A nanobody against an NlpC/P60 family protein

A phenylalanine sits on a loop of our target, just after a tyrosine and a proline, making three rings in a row. The target was an NlpC/P60 family protein from Paenibacillus sp. NEAU-GSW1, and the binder was a nanobody of 113 residues.

The target sequence was: MNYGKHFVGLRYRKHPPQRAMDCSSFVQSVYAKYGISLPRTAIEQSLFGSFVPKNDLRIGDLLFFYVPGKYPFKDIVGHVAIYAGNQTFIHCVAPYKVVITKMSKPYWKKTYLFSKRISALRANRY

The starting nanobody was: QVQLQESGGGLVQPGGSLRLSCAASGTISSLRVAGWYRQAPGKERELVASITGRGRTKYAESVEGRFTISRDNVKNTLYLQMNSLKPEDTAMYYCRDFITESWGQGTQVTVSS

Folding the sequences together gives this model.
């Protein structure tokens, strides 16, 4: 099955997933629909998958960001989003609030850390 | 939820050394971003040292060069090596997991002659 096909149409502006309480629970809920079980927190999710260069992003890839002031270090993952194509990503920013954001928006450009691509084979073996 | 248990505190003379341990049980994120705090009588709890699971560290200025934080990823155990101890280091020392916001019960360190 094509990895990218699993995540086409992951726009939940009107009807967000029931588990969209925070960024990582949203990602967890989305991936669960395709049989991929991800851990609860953004930091744990960032340990899965293969690194993806910014210029090779595909719909469904995970984007990881730091959140200023959340941890003692500025490079610790504090937020996770799903690449939605066209240099945009979809993410939960508050309970039941899922939005699409441009990667070029200054806050998100500054706080970007890295991206990961998750596959069913790696999720099953981890 | 992460459960944290500190050990290794005790009474030591000025200039002495102690090694604190904090054992964690729970998820794979246990102590991935963690630290040691201390609280002296009548004072507020203060951050002493922090570490990531990949080994990056940060220290309070008052302990720089004397204390070393480390983590054993296999045992899910956080350590604080305390050298050249001073009476001012006397405090209850607490382990914290920043991700789960969990605290341990504390272990007492007393530095006196």
């Amino acid at each position: 099955m094509n990895y990218g096909k699993h995540f086409v149409g992951l726009r939940y502006r009107k009807h967000p997933p029931q588990r969209a309480m925070d960024c990582s629970s949203f990602v967890q809920s989305v991936y669960a629909k395709y049989g991929i079980s991800l851990p609860r927190t953004a930091i744990e999710q960032s340990l899965f998958g293969s690194f993806v260069p910014k210029n090779d992003l595909r719909i469904g890839d995970l984007l990881f960001f730091y959140v200023p002031g959340k941890y003692p270090f500025k490079d610790i993952v504090g937020h996770v989003a799903i690449y939605a194509g066209n240099q945009t990503f979809i993410h939960c920013v508050a309970p039941y609030k899922v939005v699409i954001t441009k990667m070029s928006k200054p806050y998100w450009k500054k706080t970007y850390l890295f991206s990961k691509r998750i596959s069913a084979l790696r999720a099953n073996r981890y | 939820q992460v459960q944290l248990q500190e050990s290794g505190g005790g009474l030591v003379q000025p200039g002495g050394s102690l090694r604190l341990s904090c054992a964690a049980s729970g998820t794979i994120s246990s102590l991935r971003v963690a630290g040691w705090y201390r609280q002296a009588p009548g004072k507020e709890r203060e951050l002493v040292a922090s570490i990531t699971g990949r080994g990056r560290t940060k220290y309070a200025e008052s302990v720089e060069g004397r204390f070393t934080i480390s983590r054993d990823n296999v045992k899910n155990t956080l350590y604080l090596q305390m050298n050249s101890l001073k009476p001012e280091d006397t405090a209850m020392y607490y382990c914290r997991d920043f991700i789960t916001e969990s605290w341990g019960q504390g272990t007492q360190v007393t530095v006196s002659s």

Numbering runs sequentially along each chain, with no antibody scheme. Every structure and every effect on binding was predicted by a computer model, and none was measured.

Those three rings were the target's Tyr71, Pro72 and Phe73, flanked by Lys70, Asp75 and Ile76. Thr41, Ile43 and Glu44 completed the site. Each mutant was made from the best design so far, the current lead, and compared with it.

We began in the nanobody's CDR2, with arginine 56 to lysine and threonine 57 to asparagine. Arg56 lay against the target's Phe73 and formed a salt bridge with Asp75, while Thr57 only grazed Phe73. The mutant ranked worse, and the model could not place it reliably. Lysine keeps the charge but lacks arginine's flat guanidinium group, which may have mattered, though either edit could have been responsible.

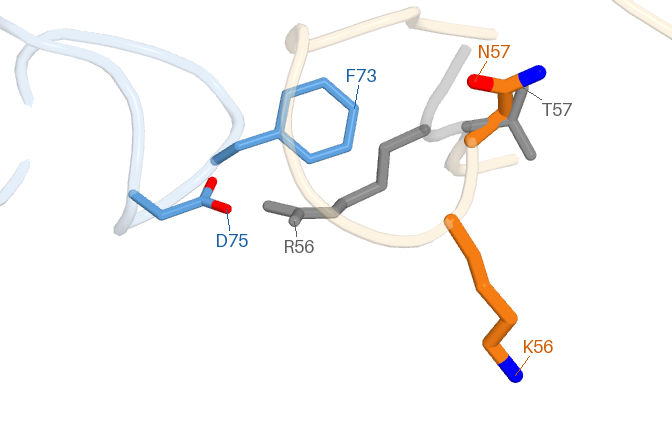
Arginine 56 to lysine and threonine 57 to asparagine, laid onto the earlier pose near Phe73 and Asp75, with old side chains gray, new ones orange and target residues blue. Dashes in these pictures mark polar contacts in a single prediction; the text follows the consensus of the predictions, so the two can differ.

Next came serine 50 to threonine and phenylalanine 98 to isoleucine. Ser50, in CDR2, touched the target's Pro72 and Phe73, and Phe98, in CDR3, rested on Tyr71 and Pro72. The pair was computed to be unfavorable, with no dependable pose. Crowding at 50 and the loss of a ring at 98 were both plausible causes.

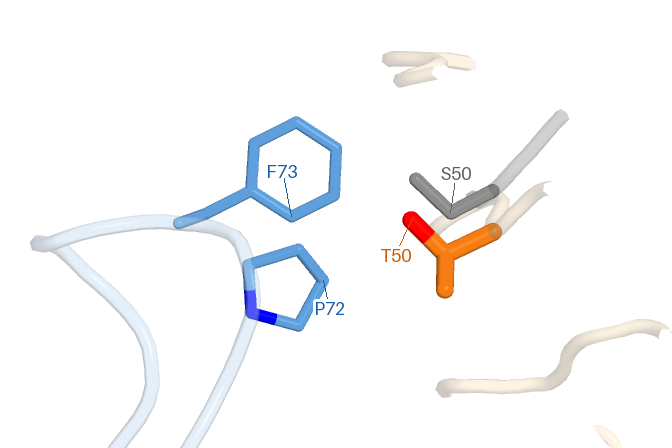
Serine 50 to threonine, beside the target's Pro72 and Phe73.

Threonine 27 to serine altered a CDR1 residue that just brushed the target's Glu44. The ranking was essentially unchanged, so the starting design stayed the lead. Ser27 made no consistent contact, suggesting that this position contributed little.

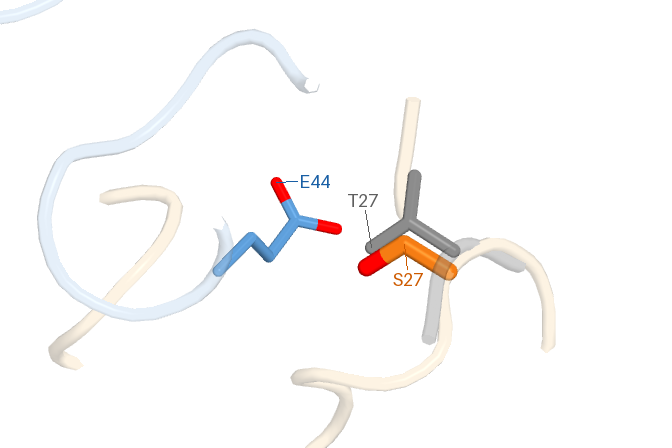
Threonine 27 to serine, near the target's Glu44.

Another mutant combined isoleucine 28 to proline with lysine 58 to leucine. Ile28 leaned on the target's Glu44, and Lys58 lay on Phe73 and hydrogen bonded to the backbone of Pro72. It ranked worse and had no reliable placement. Leucine's side chain cannot make that bond, and proline might have distorted CDR1, but the two effects could not be separated.

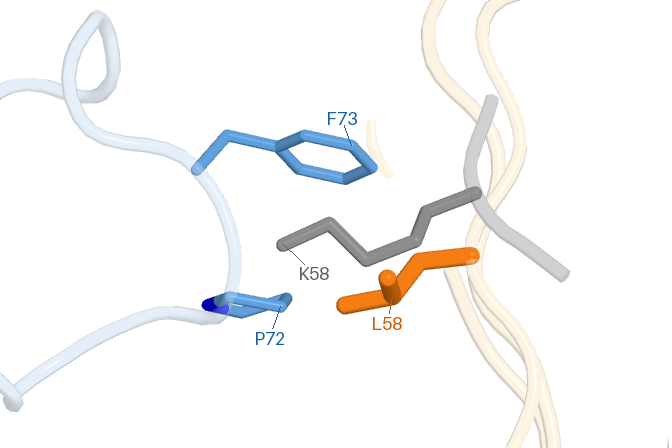
Lysine 58 to leucine, beside the target's Pro72 and Phe73.

Serine 50 to glycine removed a side chain that touched the target's Pro72 and Phe73. This was computed to be favorable, and the mutant became the current lead. Gly50 hardly touched Phe73, but the pose shifted. The nanobody's framework Leu47 and its Lys58 now packed against Pro72, and Ile99 gained a backbone hydrogen bond to the target's Thr41. Making room probably let the surrounding residues settle onto the target.

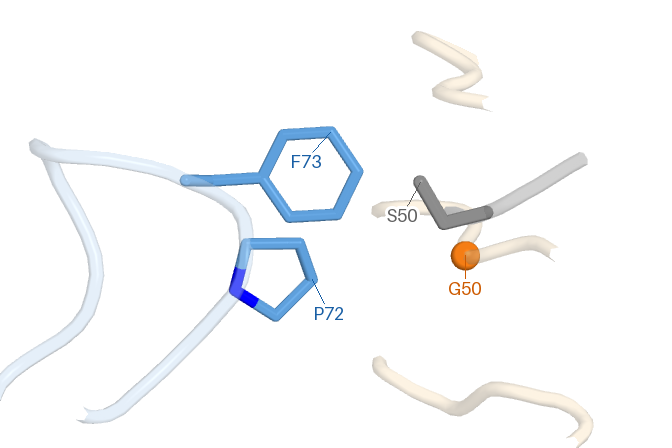
Serine 50 to glycine, beside the target's Pro72 and Phe73.

Glycine 50 to serine was then paired with arginine 56 to isoleucine. Gly50 skimmed the target's Phe73, while Arg56 still had its contacts with Phe73 and Asp75. The mutant ranked far worse, without a trustworthy pose. It undid the previous gain and also removed the charge for a salt bridge, so both edits may have contributed.

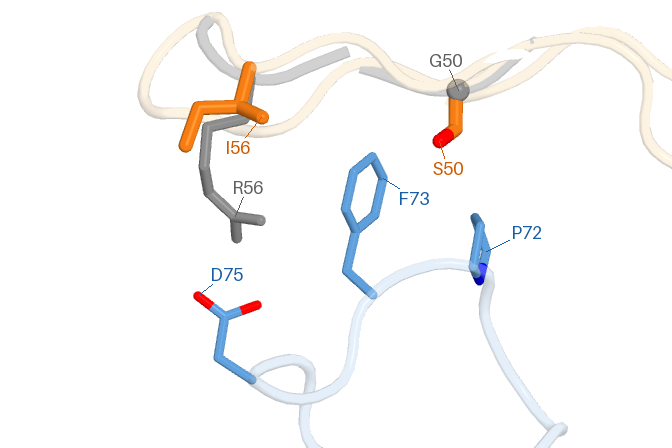
Glycine 50 to serine and arginine 56 to isoleucine, laid onto the earlier pose near Pro72, Phe73 and Asp75.

Threonine 52 to alanine shortened another CDR2 residue resting on the target's Phe73. It ranked better and was carried forward. Ala52 kept the same contact, so the contacts alone did not explain the gain. Perhaps a plain methyl group suited the ring better than a branched side chain bearing a hydroxyl.

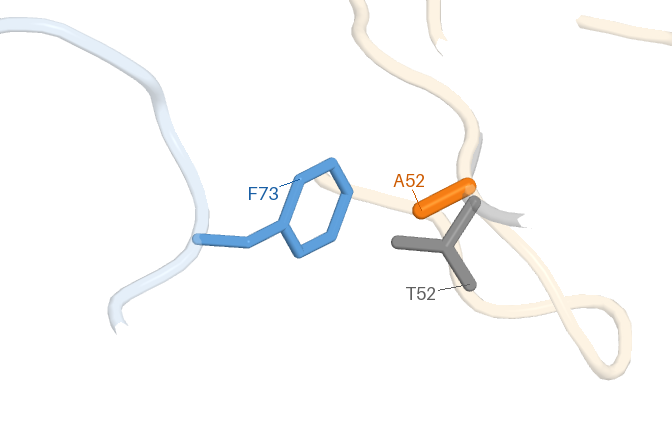
Threonine 52 to alanine, against the target's Phe73.

In CDR3, phenylalanine 98 to glutamate came with glutamate 101 to aspartate. Phe98 covered the target's Tyr71 and Pro72. Glu101 touched Thr41, formed a salt bridge with Lys70 and hydrogen bonded to Tyr71. Together the edits were computed to be strongly unfavorable. Glu98 still reached both rings, but Asp101 held no stable contact, and Ile99 traded its hydrogen bond to Thr41 for simple packing. A charge against those rings was probably costly, although the shorter reach at 101 was also a suspect.

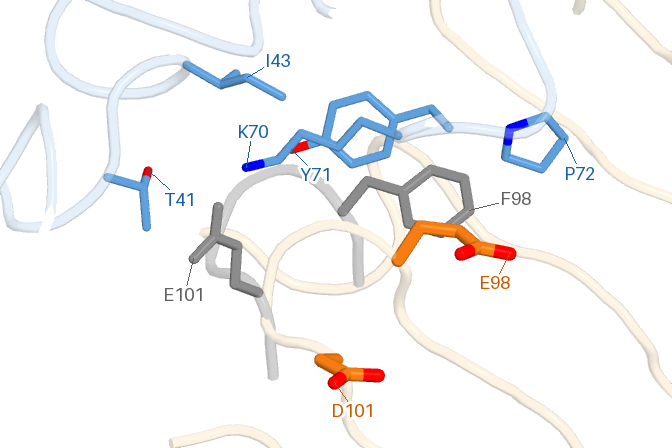
Phenylalanine 98 to glutamate and glutamate 101 to aspartate, among the target's Thr41, Lys70, Tyr71 and Pro72.

Phenylalanine 98 to lysine replaced the same ring on the target's Tyr71 and Pro72, this time as a single edit. It ranked far worse, and no convincing pose emerged. With both charges having fared badly, this patch appeared to prefer a broad, nonpolar partner.

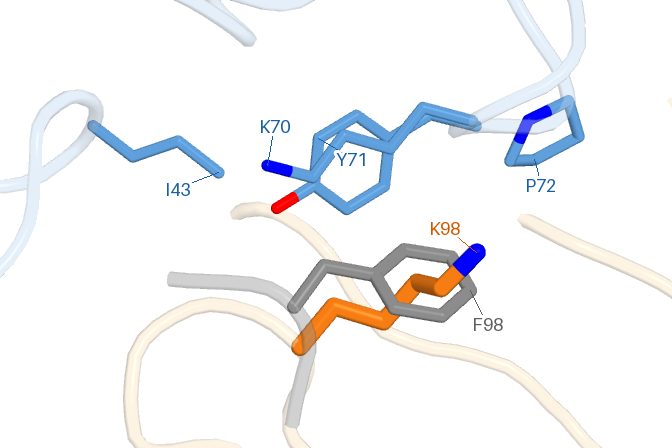
Phenylalanine 98 to lysine, near the target's Ile43, Lys70, Tyr71 and Pro72.

Isoleucine 28 to alanine was joined by glutamate 101 to arginine. Ile28 by now only grazed the target's Glu44, whereas Glu101 engaged Thr41, Lys70 and Tyr71. The mutant was computed to be highly unfavorable and could not be placed with confidence. A positive charge facing Lys70 seemed the likelier cause, though neither edit was tested alone.

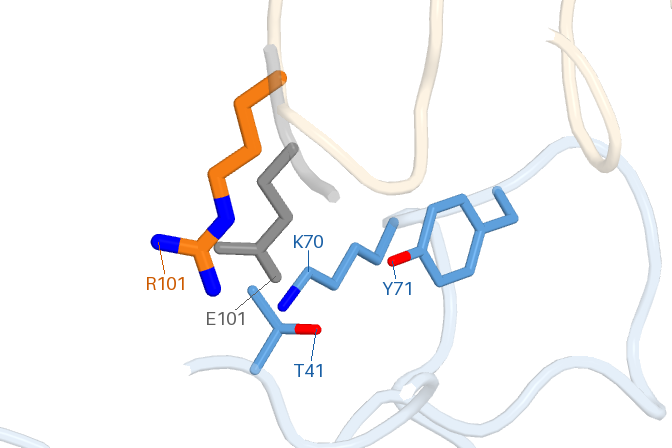
Glutamate 101 to arginine, near the target's Thr41, Lys70 and Tyr71.

Alanine 52 to leucine enlarged the small side chain touching the target's Phe73. This ranked far worse, leaving the pose uncertain. Since alanine had also outranked threonine, space here was probably too tight for a larger group, even a hydrophobic one.

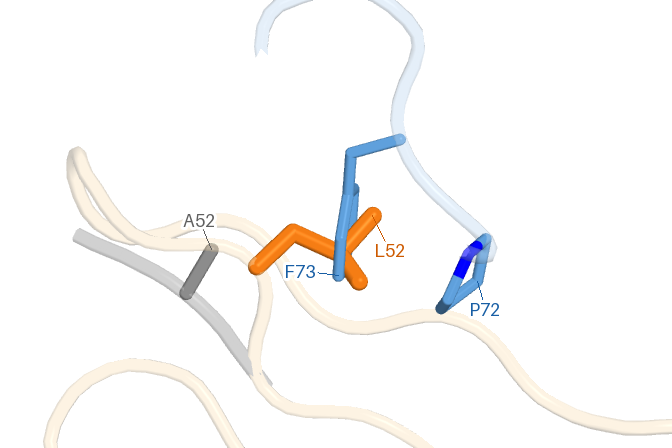
Alanine 52 to leucine, laid onto the earlier pose beside Pro72 and Phe73.

Glycine 50 to tyrosine put a ring where the lead made only glancing contact with the target's Pro72 and Phe73. The edit was computed to be very unfavorable, and the model found no reliable arrangement. The tyrosine presumably filled space that the target's loop needed.

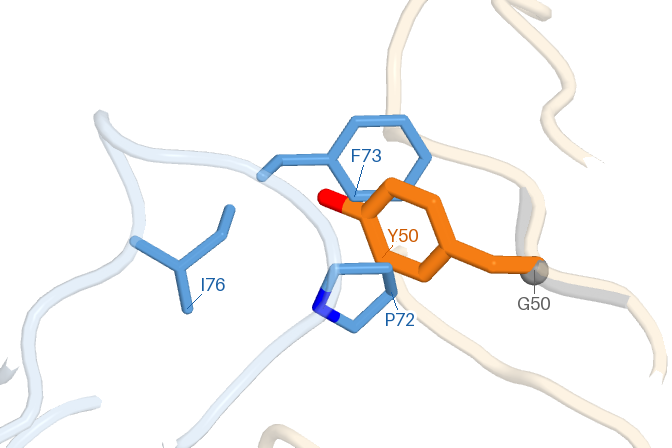
Glycine 50 to tyrosine, laid onto the earlier pose near Pro72, Phe73 and Ile76.

Valine 33 to histidine was tested with lysine 58 to arginine. Val33, in CDR1, touched the target's Ile76, and Lys58 lay across Pro72 and Phe73 with its hydrogen bond to the Pro72 backbone. The mutant ranked better, and both edits entered the current lead. His33 still met Ile76, and Arg58 still covered both rings, though without the hydrogen bond. Their flatter side chains may have packed more fully, but neither could be credited alone.

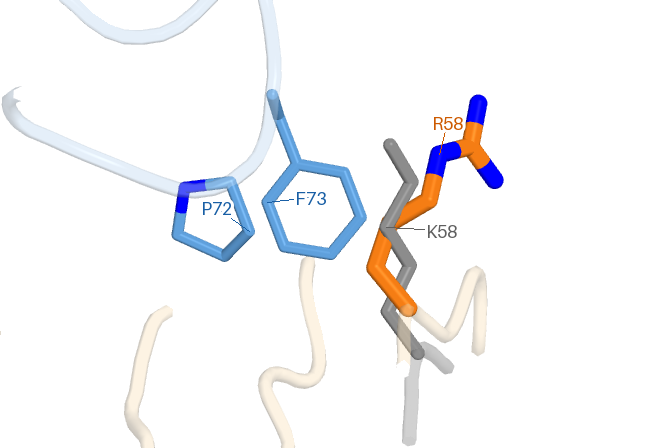
Lysine 58 to arginine, against the target's Pro72 and Phe73.

Glutamate 101 to aspartate then appeared by itself, shortening the residue that reached the target's Thr41, Lys70 and Tyr71. It was computed to be roughly neutral and was not kept. Asp101 merely brushed Thr41, so the salt bridge and hydrogen bond were apparently dispensable. That pointed to Glu98 as the main problem in the earlier double mutant.

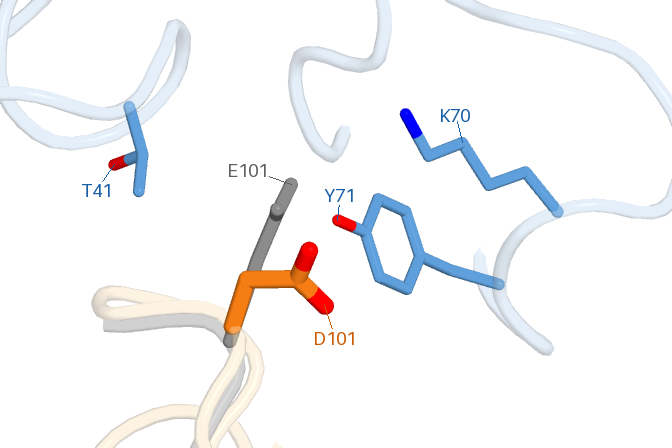
Glutamate 101 to aspartate, near the target's Thr41, Lys70 and Tyr71.

Alanine 52 to serine was combined with glutamate 101 to lysine. Ala52 sat on the target's Phe73, and Glu101 retained its contacts with Thr41, Lys70 and Tyr71. The mutant ranked far worse, with no credible pose. Losing the salt bridge had been tolerated, but repulsion from Lys70 could have been more serious, as with arginine. The new hydroxyl beside Phe73 may also have hurt.

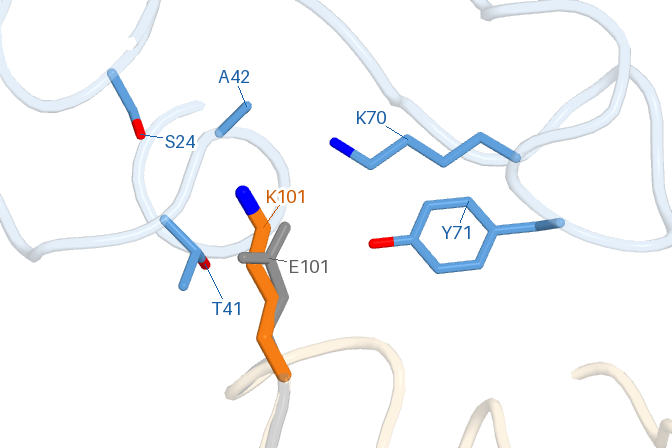
Glutamate 101 to lysine, laid onto the earlier pose near Thr41, Lys70 and Tyr71.

Phenylalanine 98 to tryptophan widened the ring resting on the target's Tyr71 and Pro72. It was computed to be favorable and gave us a new lead. Trp98 kept both contacts and added Phe73 and Ile76, while Glu101 lost its bonds to Lys70 and Tyr71. The broader nonpolar contact seemed to outweigh those polar interactions.

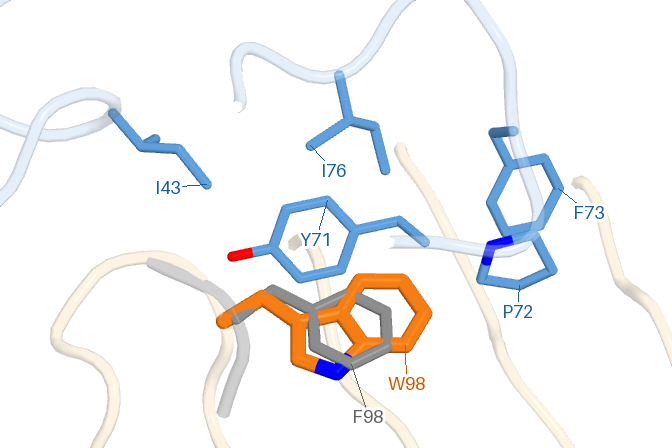
Phenylalanine 98 to tryptophan, among the target's Ile43, Tyr71, Pro72, Phe73 and Ile76.

Glycine 50 to histidine added a side chain where the nanobody scarcely touched the target's Phe73. The mutant ranked far worse and lacked a dependable pose. Like tyrosine, histidine probably obstructed the close approach that glycine allowed.

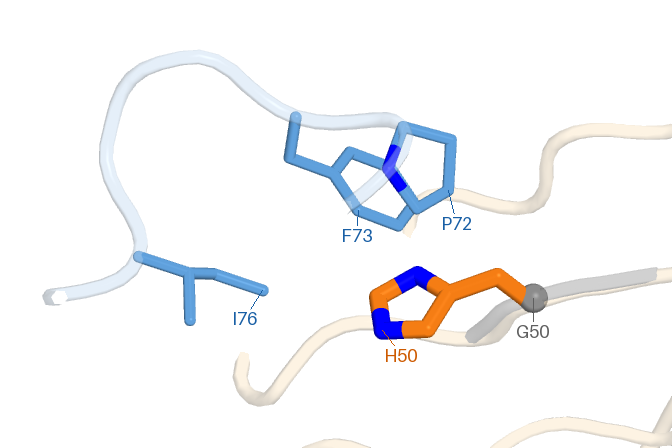
Glycine 50 to histidine, laid onto the earlier pose near Pro72, Phe73 and Ile76.

The best design overall was therefore the Trp98 mutant, which also carried His33, Gly50, Ala52 and Arg58. It ranked far better than the starting nanobody, and its interface was predicted with confidence.

Its sequence was: QVQLQESGGGLVQPGGSLRLSCAASGTISSLRHAGWYRQAPGKERELVAGIAGRGRTRYAESVEGRFTISRDNVKNTLYLQMNSLKPEDTAMYYCRDWITESWGQGTQVTVSS

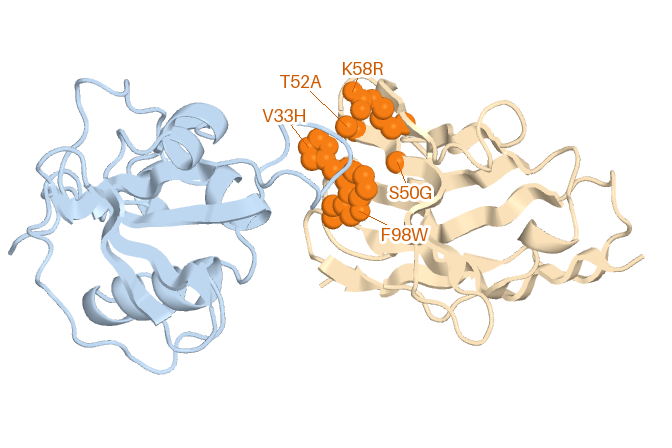
The whole final complex, with the target pale blue, the nanobody pale orange and side chains that differ from the start as orange spheres.

So what did this target want? The predictions favored close packing around its Tyr71, Pro72, Phe73 and Ile76. On the nanobody, that meant a large aromatic at 98, ideally tryptophan, with room left by glycine at 50 and alanine at 52. Around them, Leu47 met Pro72, Arg56 lay on Phe73 and paired with Asp75, and Ile99 held the target's Thr41 and Ile43. His33 on Ile76 and Arg58 on Pro72 and Phe73 were favored as a pair.

The predictions argued against bulk at nanobody positions 50 and 52 and against charge at 98. On weaker evidence, drawn from double mutants, they also discouraged replacing Arg56 or putting a positive charge at 101. There, either acidic residue served, and the salt bridge to the target's Lys70 appeared to matter less than a snug fit around the three rings.